# Substitutions in an antibody Fv against a Mogibacterium YlxR domain-containing protein

Target sequence: MALNENREPMRRCIGCRSSHPKGEMFRFTCQGMEIHEDITGNDEGRGVYLCKSKSCIEYARKNRAFNRAYKRAIDDKCLSELLGKMLEKTRR

Starting Fv: VH: QVQLVQSGGEVKKPGASVKVSCKASGYTFDNPLISWVRQAPGQGLEWMGWINIVLGIVNYEQKFQGRVTMTTDTSTGTAYMELRSLTSDDTAVYYCAREHEGDDLALGPSGLGVWGQGTTVTVSS VL: DIQLTQSPDSLAVSLGERATINCKSSQSLYDSEDKVNYLAWYQQKPGQPPKLLIYWASTRASGVPDRFSGSGSGTDFTLTISSLQAEDVAVYYCQQAFTDPFTFGGGTKVDIK

Backbone model:
């Protein structure tokens, strides 16, 4: 059954800074110094969003986008592993 | 700091195309979107779409899909908007604008904080 | 698409008095994750581009006098000019920044009476 639902909100990708519907992007949440992908969209708290593209992931890395968005120290190993996984997901 | 300077006004015949330029000075990589908004004489504001001037990614309002092309020259920081198959209904002032850079990079759009001076396009036979 | 309806279409207010402009959205502009209403207000004087006054419903843009304030949530929003000045004669527009296309309201003309 199709519902006549309201349009979902736009967020700016922290990599390329373009505005896109939340559902078109990866969502991340932060706990302590660790960033995690929110695959289901169910994590509590304010998410940070990133386009599903190699260029956006690379821009986010180069510009320290997660650190700037959360305004805190982020575990470098955790972030490096996360971005590596995100790049694999965008490989085509 | 950031300024948007647009090309001069143009008079066009129906069926022609127009290409308006918008040069950004004081550009920052954190705020790469240029929106295009037009205003017909005595009328309100109409959002046409945006272009990411770093990546060339576009987002067009459905009404203009197929008639509008937005491009960028990254070497000069210039955005272009071309509108084809002009009719008298396209007579308007065309503005480029950039988002205001809000306090929180994780939030959504914060409105259009920097505007070009406008380019008057008159379509008449 | 999200429709924005402004009221009134025009108003005349005596110098130093309060001007109140309403904007009603066809859909809530509140994002509960962000706790932000994505609504902006602009001022436009004849022959000039629009000027951003308020964003995120209630945040005043840099350089905007504090007599301008925004309030409201969900579908109902208000721009208030607490003490109208001569330079405030203009057309005022709301715009939603919740989702594309980023539509504008029809405008409200403010004059001095």

The site on this YlxR domain-containing protein was strongly basic. The heavy chain (HC) met R12, C16, R17, S18, R46 and Y59, while the light chain (LC) followed N6 through R11 and reached K22 and R27. Binder residues carry HC or LC, unprefixed residues are the target's, and numbering is sequential along each chain.

All structures were predicted, and each outcome came from comparing computed interfaces rather than from measurement. Each trial modified the incumbent, the best design so far.

## Trial 1: HC N52->D, HC L107->Y, LC D34->Y, LC F98->Y

HC N52 hydrogen-bonded to C16 and S18, and HC L107 grazed R11 and R12. LC D34 paired with R11, and LC F98 lay against P9. The substitutions made predicted binding far weaker. No reliable pose emerged, though losing the R11 salt bridge may have contributed.

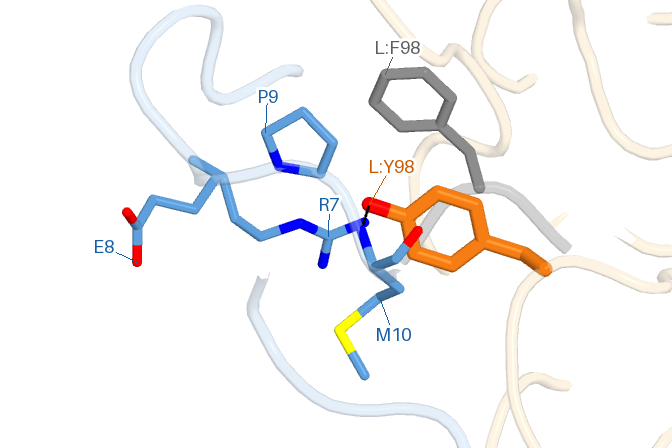
LC F98->Y near R7 through M10, with the old side chain gray, the new orange and target residues blue. Only one of the repeated predictions is pictured each time, with dashes for its possible hydrogen bonds; the discussion ignores those that don't recur across predictions.

## Trial 2: HC L55->F, LC F98->Y, LC D100->L

HC L55 touched C16 and Y59, LC F98 touched P9, and LC D100 bound R7 and M10. As a result of these substitutions, predicted affinity was neither gained nor lost. The new residues kept those partners, though the R7 salt bridge disappeared. LC F98->Y alone was therefore unlikely to explain trial 1.

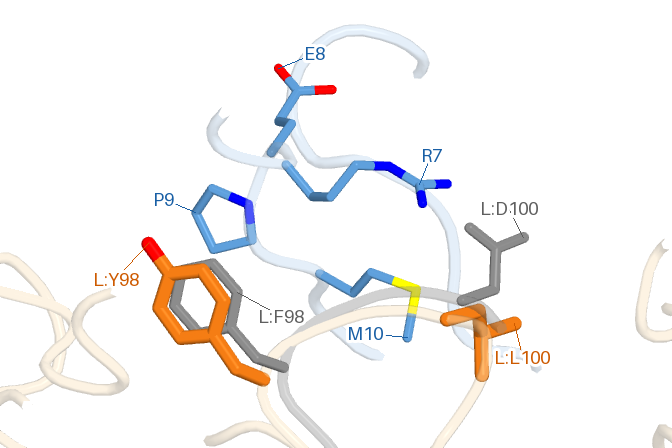
LC F98->Y and LC D100->L beside R7 through M10.

## Trial 3: HC G108->S, LC F102->R

HC G108 skimmed M10 through R12, and LC F102 rested on M10. Compared with the incumbent, the pair was predicted to enhance affinity, and both were carried forward. HC S108 only brushed R46, and LC R102 sat near the like-charged R12, so neither explained the gain directly. An indirect effect was possible, since HC D30 gained a salt bridge to R17.

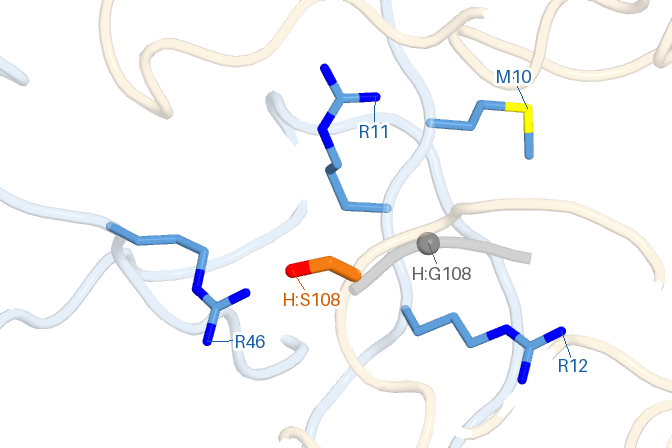
HC G108->S near M10, R11, R12 and R46.

## Trial 4: HC A106->I, HC L107->Y, LC E33->R, LC D34->I

HC A106 bonded to R12 through its backbone, and HC L107 contacted I14 and R17. LC E33 and LC D34 together paired with R11, K22 and R27. Swapping in these residues left a far weaker predicted binder. It had no dependable pose, plausibly because two acids facing a basic patch were gone and one had become positive.

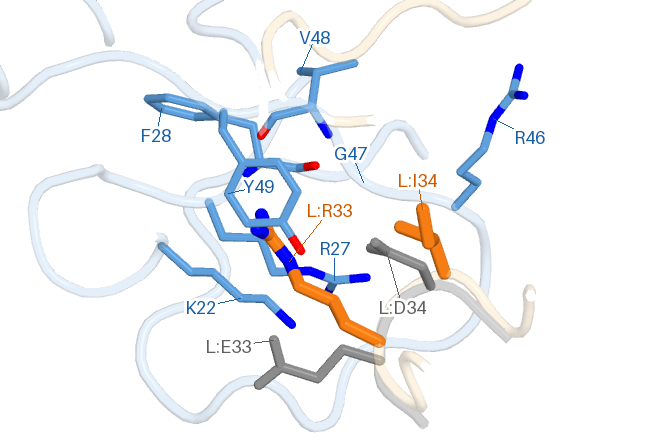
LC E33->R and LC D34->I, overlaid on the earlier pose near K22, R27 and Y49.

## Trial 5: HC N52->I, LC D100->F

HC N52 hydrogen-bonded to C16 and S18, and LC D100 to R7 and S19. This pair worsened modelled binding sharply. Placement became uncertain, perhaps because neither hydrophobic side chain could hydrogen-bond.

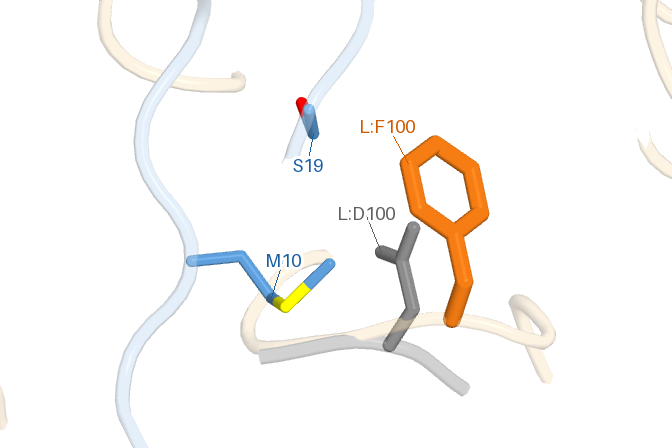
LC D100->F beside M10 and S19.

## Trial 6: HC L55->I, HC A106->P, LC D100->E, LC P101->M

HC L55 met C16 and Y59, and HC A106 bonded to R12. LC D100 held R7, M10 and S19, while LC P101 grazed R7. The substitutions made predicted binding much weaker. In a shifted pose, HC I55 kept its partners, HC P106 moved to R68 and K71, LC E100 retained only S19, and LC M101 found no lasting contact. Losing the backbone bonds to R12 and R7 probably hurt.

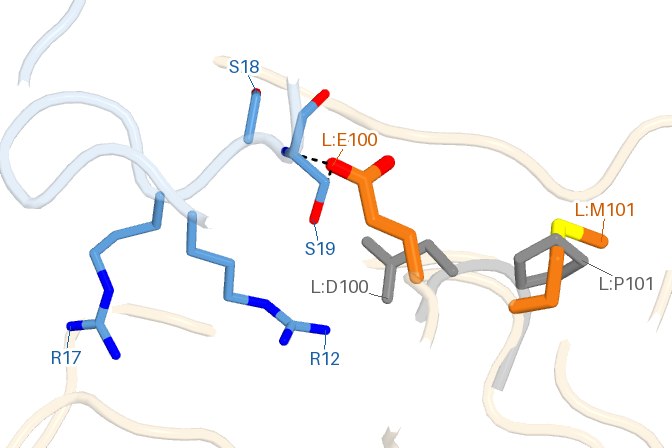
LC D100->E and LC P101->M near R17 through S19, with the old binder overlaid on the new pose.

## Trial 7: HC L105->P, LC D100->Y

HC L105 lightly contacted R17 and R68, and LC D100 engaged R7, M10 and S19. With these substitutions, much predicted affinity was lost. The pose was unresolved; proline may have distorted CDR-H3, or an aromatic ring may have been too bulky at LC 100.

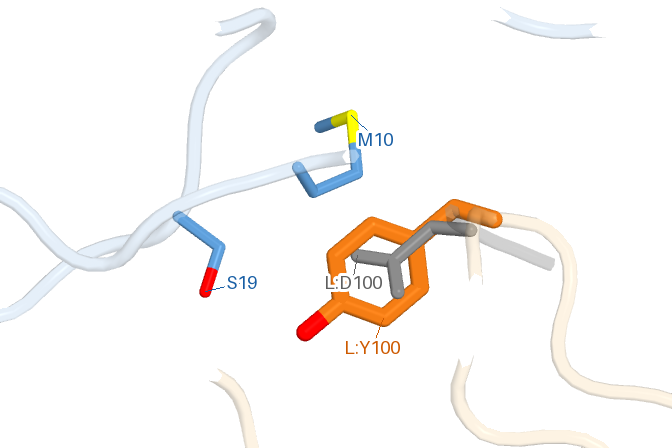
LC D100->Y beside M10 and S19.

## Trial 8: HC D30->R, HC D104->H, HC L105->M, LC F98->K

HC D30 paired with R17 and R68, which HC L105 brushed. HC D104 grazed R46 and K71, and LC F98 lay along P9 through R11. Against the incumbent, this set was predicted to reduce affinity greatly. No credible pose remained, consistent with repulsion after trading acids away and adding bases.

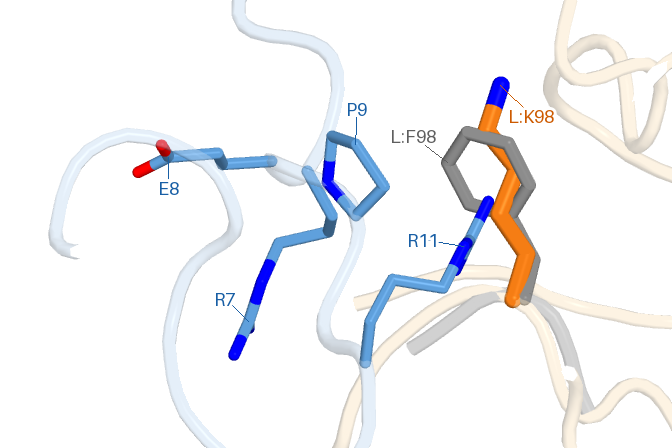
LC F98->K, overlaid on the earlier pose near R7, P9 and R11.

## Trial 9: HC L55->F, HC A106->I, LC D100->L

HC L55 touched C16 and Y59, HC A106 bonded to R12, and LC D100 met R7, M10 and S19. Swapping in the three left a weaker predicted binder. HC F55 kept its partners, HC I106 reached R46, V48, A69 and Y70, and LC L100 lost S19. The pose shifted, shedding packing against R12 and S18, which may have outweighed the added contacts.

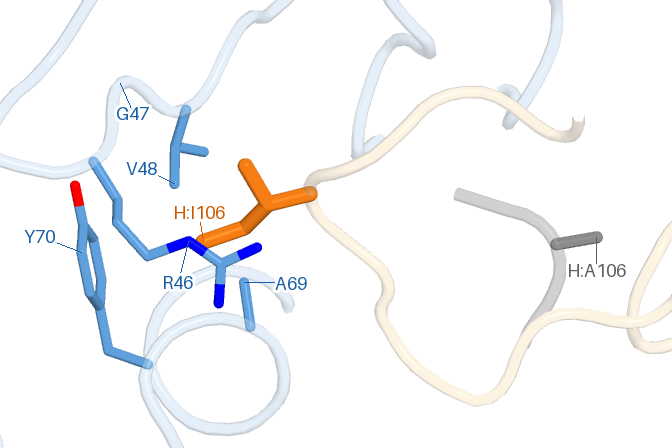
HC A106->I near R46, V48, A69 and Y70, with the old binder overlaid on the new pose.

## Trial 10: HC L107->V, LC E33->R, LC Y38->R

HC L107 contacted I14 and R17, LC E33 paired with K22 and R27, and LC Y38 leaned on R11. This combination worsened modelled binding severely. HC V107 traded its packing for a backbone bond to R12. LC R33 faced K22 and R27, and LC R38 faced R11, making repulsion the likely cause.

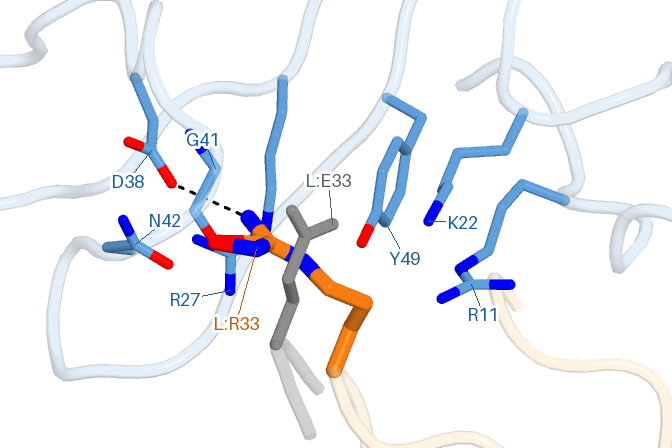
LC E33->R near R11, K22, R27 and G41.

## Trial 11: HC D30->P, HC N31->D, LC D100->P

HC D30 engaged R17 and R68, HC N31 hydrogen-bonded to R12, and LC D100 held R7, M10 and S19. These substitutions made predicted binding far weaker. The Fv could not be placed reliably. Proline lacks an amide hydrogen and restricts the backbone, so it may have disrupted the main-chain bonds to R17 and R7.

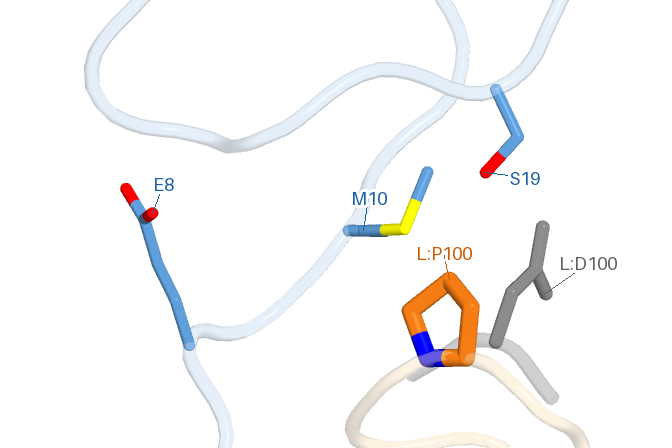
LC D100->P, overlaid on the earlier pose near E8, M10 and S19.

## Trial 12: HC N31->Y, HC L33->Y, HC N59->I, HC A106->S

HC N31, HC L33 and HC A106 all met R12, HC L33 also touched S18, and HC N59 skimmed M10. As a result of the substitutions, predicted affinity fell steeply. No trustworthy pose appeared; two tyrosines might have crowded R12.

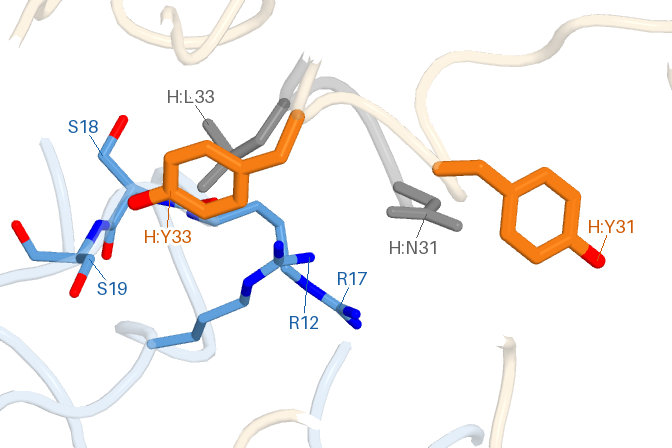
HC L33->Y and HC N31->Y, overlaid on the earlier pose near R12, R17 and S18.

## Trial 13: HC V54->D, HC L55->F, HC A106->I

HC V54 had no regular partner, HC L55 touched C16 and Y59, and HC A106 bonded to R12. Compared with the incumbent, the set was predicted to enhance affinity, and all three were kept. HC F55 retained its partners, and HC I106 gained A69 and a backbone bond to R46. HC D54 made no stable contact, though its charge may have suited the site. Trial 9 shared the other two substitutions, so the difference lay in adding HC D54, keeping LC D100, or both.

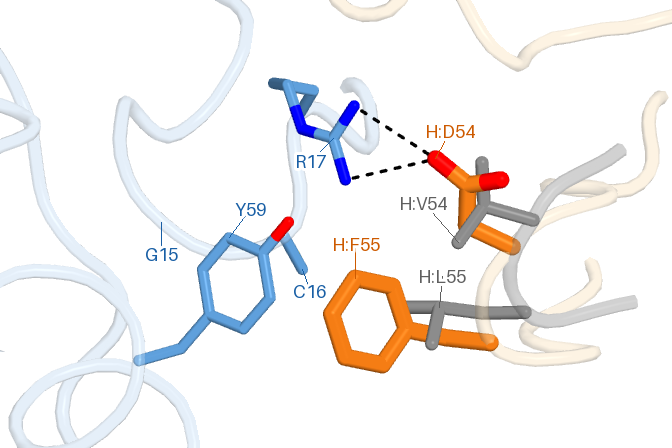
HC L55->F and HC V54->D near C16, R17 and Y59.

## Trial 14: LC D31->Q, LC T99->E, LC D100->E, LC P101->A

LC D31 paired with K22. LC T99, LC D100 and LC P101 lined R7, with LC T99 also bonding to E8 and LC D100 touching M10. Swapping in these residues left a much weaker predicted binder. Its pose was uncertain, suggesting that acids needed the right position and length.

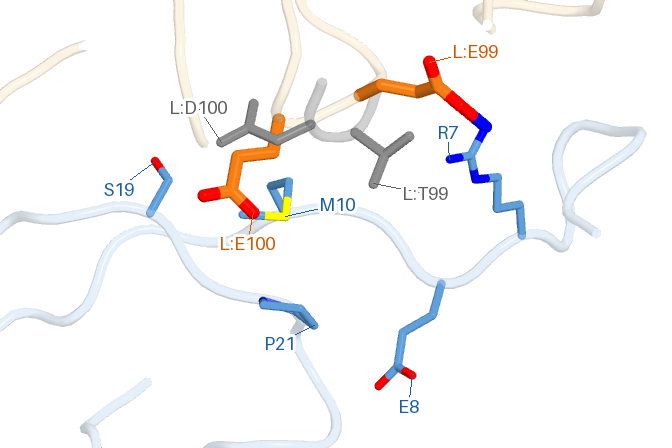
LC D100->E and LC T99->E near R7, E8, M10 and S19.

## Trial 15: HC F55->L, LC D100->Q

HC F55 covered C16 and Y59, and LC D100 met R7 and M10. This pair worsened modelled binding. The pose moved, HC L55 lost Y59, and LC Q100 lost the backbone bond to R7; either loss could have mattered.

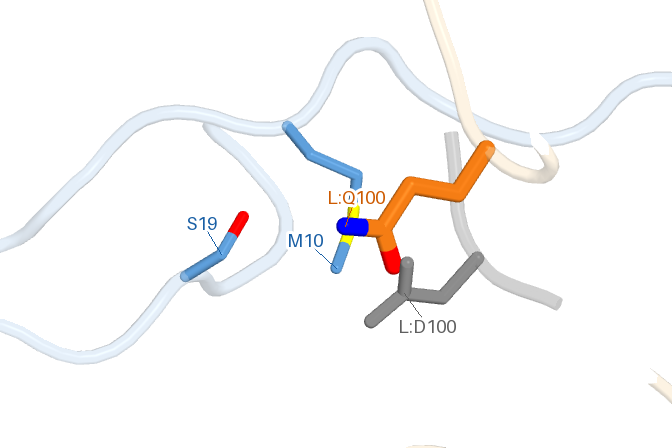
LC D100->Q beside M10 and S19.

## Trial 16: HC W50->Y, HC L107->E, LC F98->V

HC W50 lay on S18 and S19, HC L107 on R12, I14 and R17, and LC F98 on E8 and P9. The substitutions made predicted binding far weaker. No convincing pose formed, possibly because all three reduced hydrophobic surface.

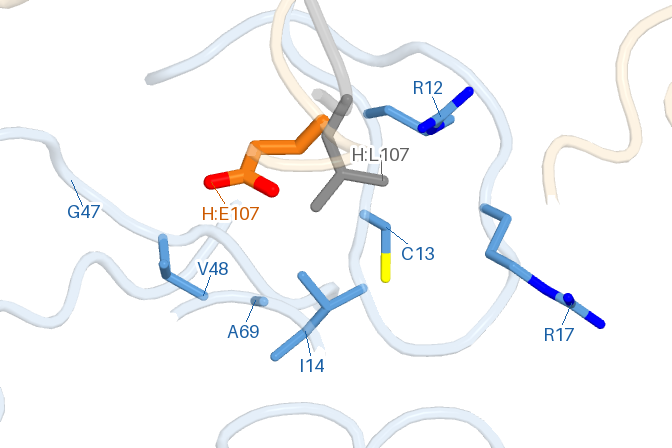
HC L107->E near R12, I14 and R17.

## Trial 17: HC D30->T, HC L33->T, HC S108->G, LC A97->L

HC D30 and HC L33 met R12, HC S108 hydrogen-bonded to R11 and R46, and LC A97 had no consistent partner. With these substitutions, predicted affinity was gained, and all were kept. HC T30 bonded through its backbone to R12 and R17, and HC T33 hydrogen-bonded to S18. HC G108 and LC L97 made only glancing contacts, while HC F55 spread onto S55 and C56. A closer fit around C16 through S18 may have helped, though no substitution was isolated.

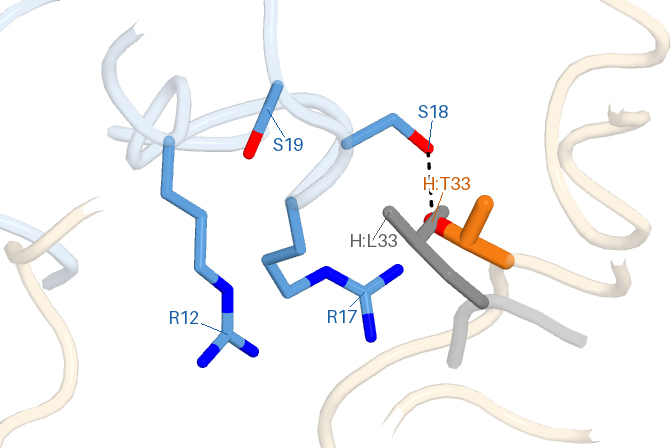
HC L33->T near R12, R17, S18 and S19.

## The resulting design

The best design came from trial 17: VH: QVQLVQSGGEVKKPGASVKVSCKASGYTFTNPTISWVRQAPGQGLEWMGWINIDFGIVNYEQKFQGRVTMTTDTSTGTAYMELRSLTSDDTAVYYCAREHEGDDLILGPSGLGVWGQGTTVTVSS VL: DIQLTQSPDSLAVSLGERATINCKSSQSLYDSEDKVNYLAWYQQKPGQPPKLLIYWASTRASGVPDRFSGSGSGTDFTLTISSLQAEDVAVYYCQQLFTDPRTFGGGTKVDIK

It carried HC D30->T, HC L33->T, HC V54->D, HC L55->F, HC A106->I, LC A97->L and LC F102->R. Its interface was confidently modelled, and its predicted binding was far better than at the start.

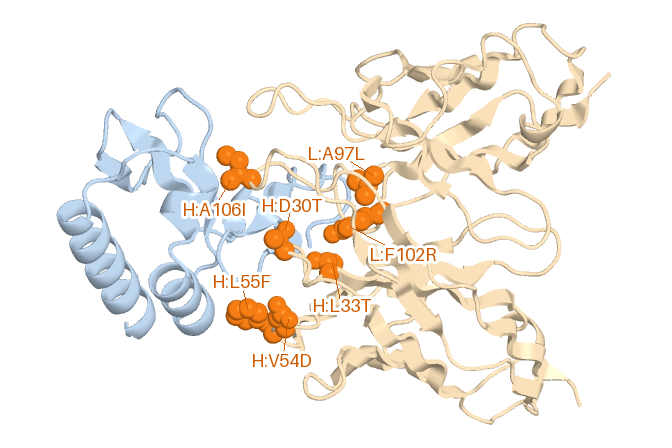
The final complex, with the target pale blue, the binder pale orange and substituted side chains as orange spheres.

## What the target wanted

The predictions favored acids facing the basic residues: LC D31, LC E33 and LC D34 around R11, K22 and R27, with HC D54 at R17, HC E101 at R12 and HC D104 at R46. They favored small polar side chains, HC T33 and HC N52, at S18. Hydrophobic contacts came from HC W50 at S18 and H20, HC F55 at C16 and Y59, HC I106 at R46 and A69, and LC F98 at P9.

Backbone bonds from HC 30 and LC 98 through 100 also carried the interface. Aspartate was the safest choice at LC 100, where only leucine ever replaced it without a predicted loss. Because substitutions came in groups, the warnings remained inferences: avoid positive charge in CDR-L1, proline at backbone-bonding positions, aromatics at LC 100, and replacing HC N52 or HC L107.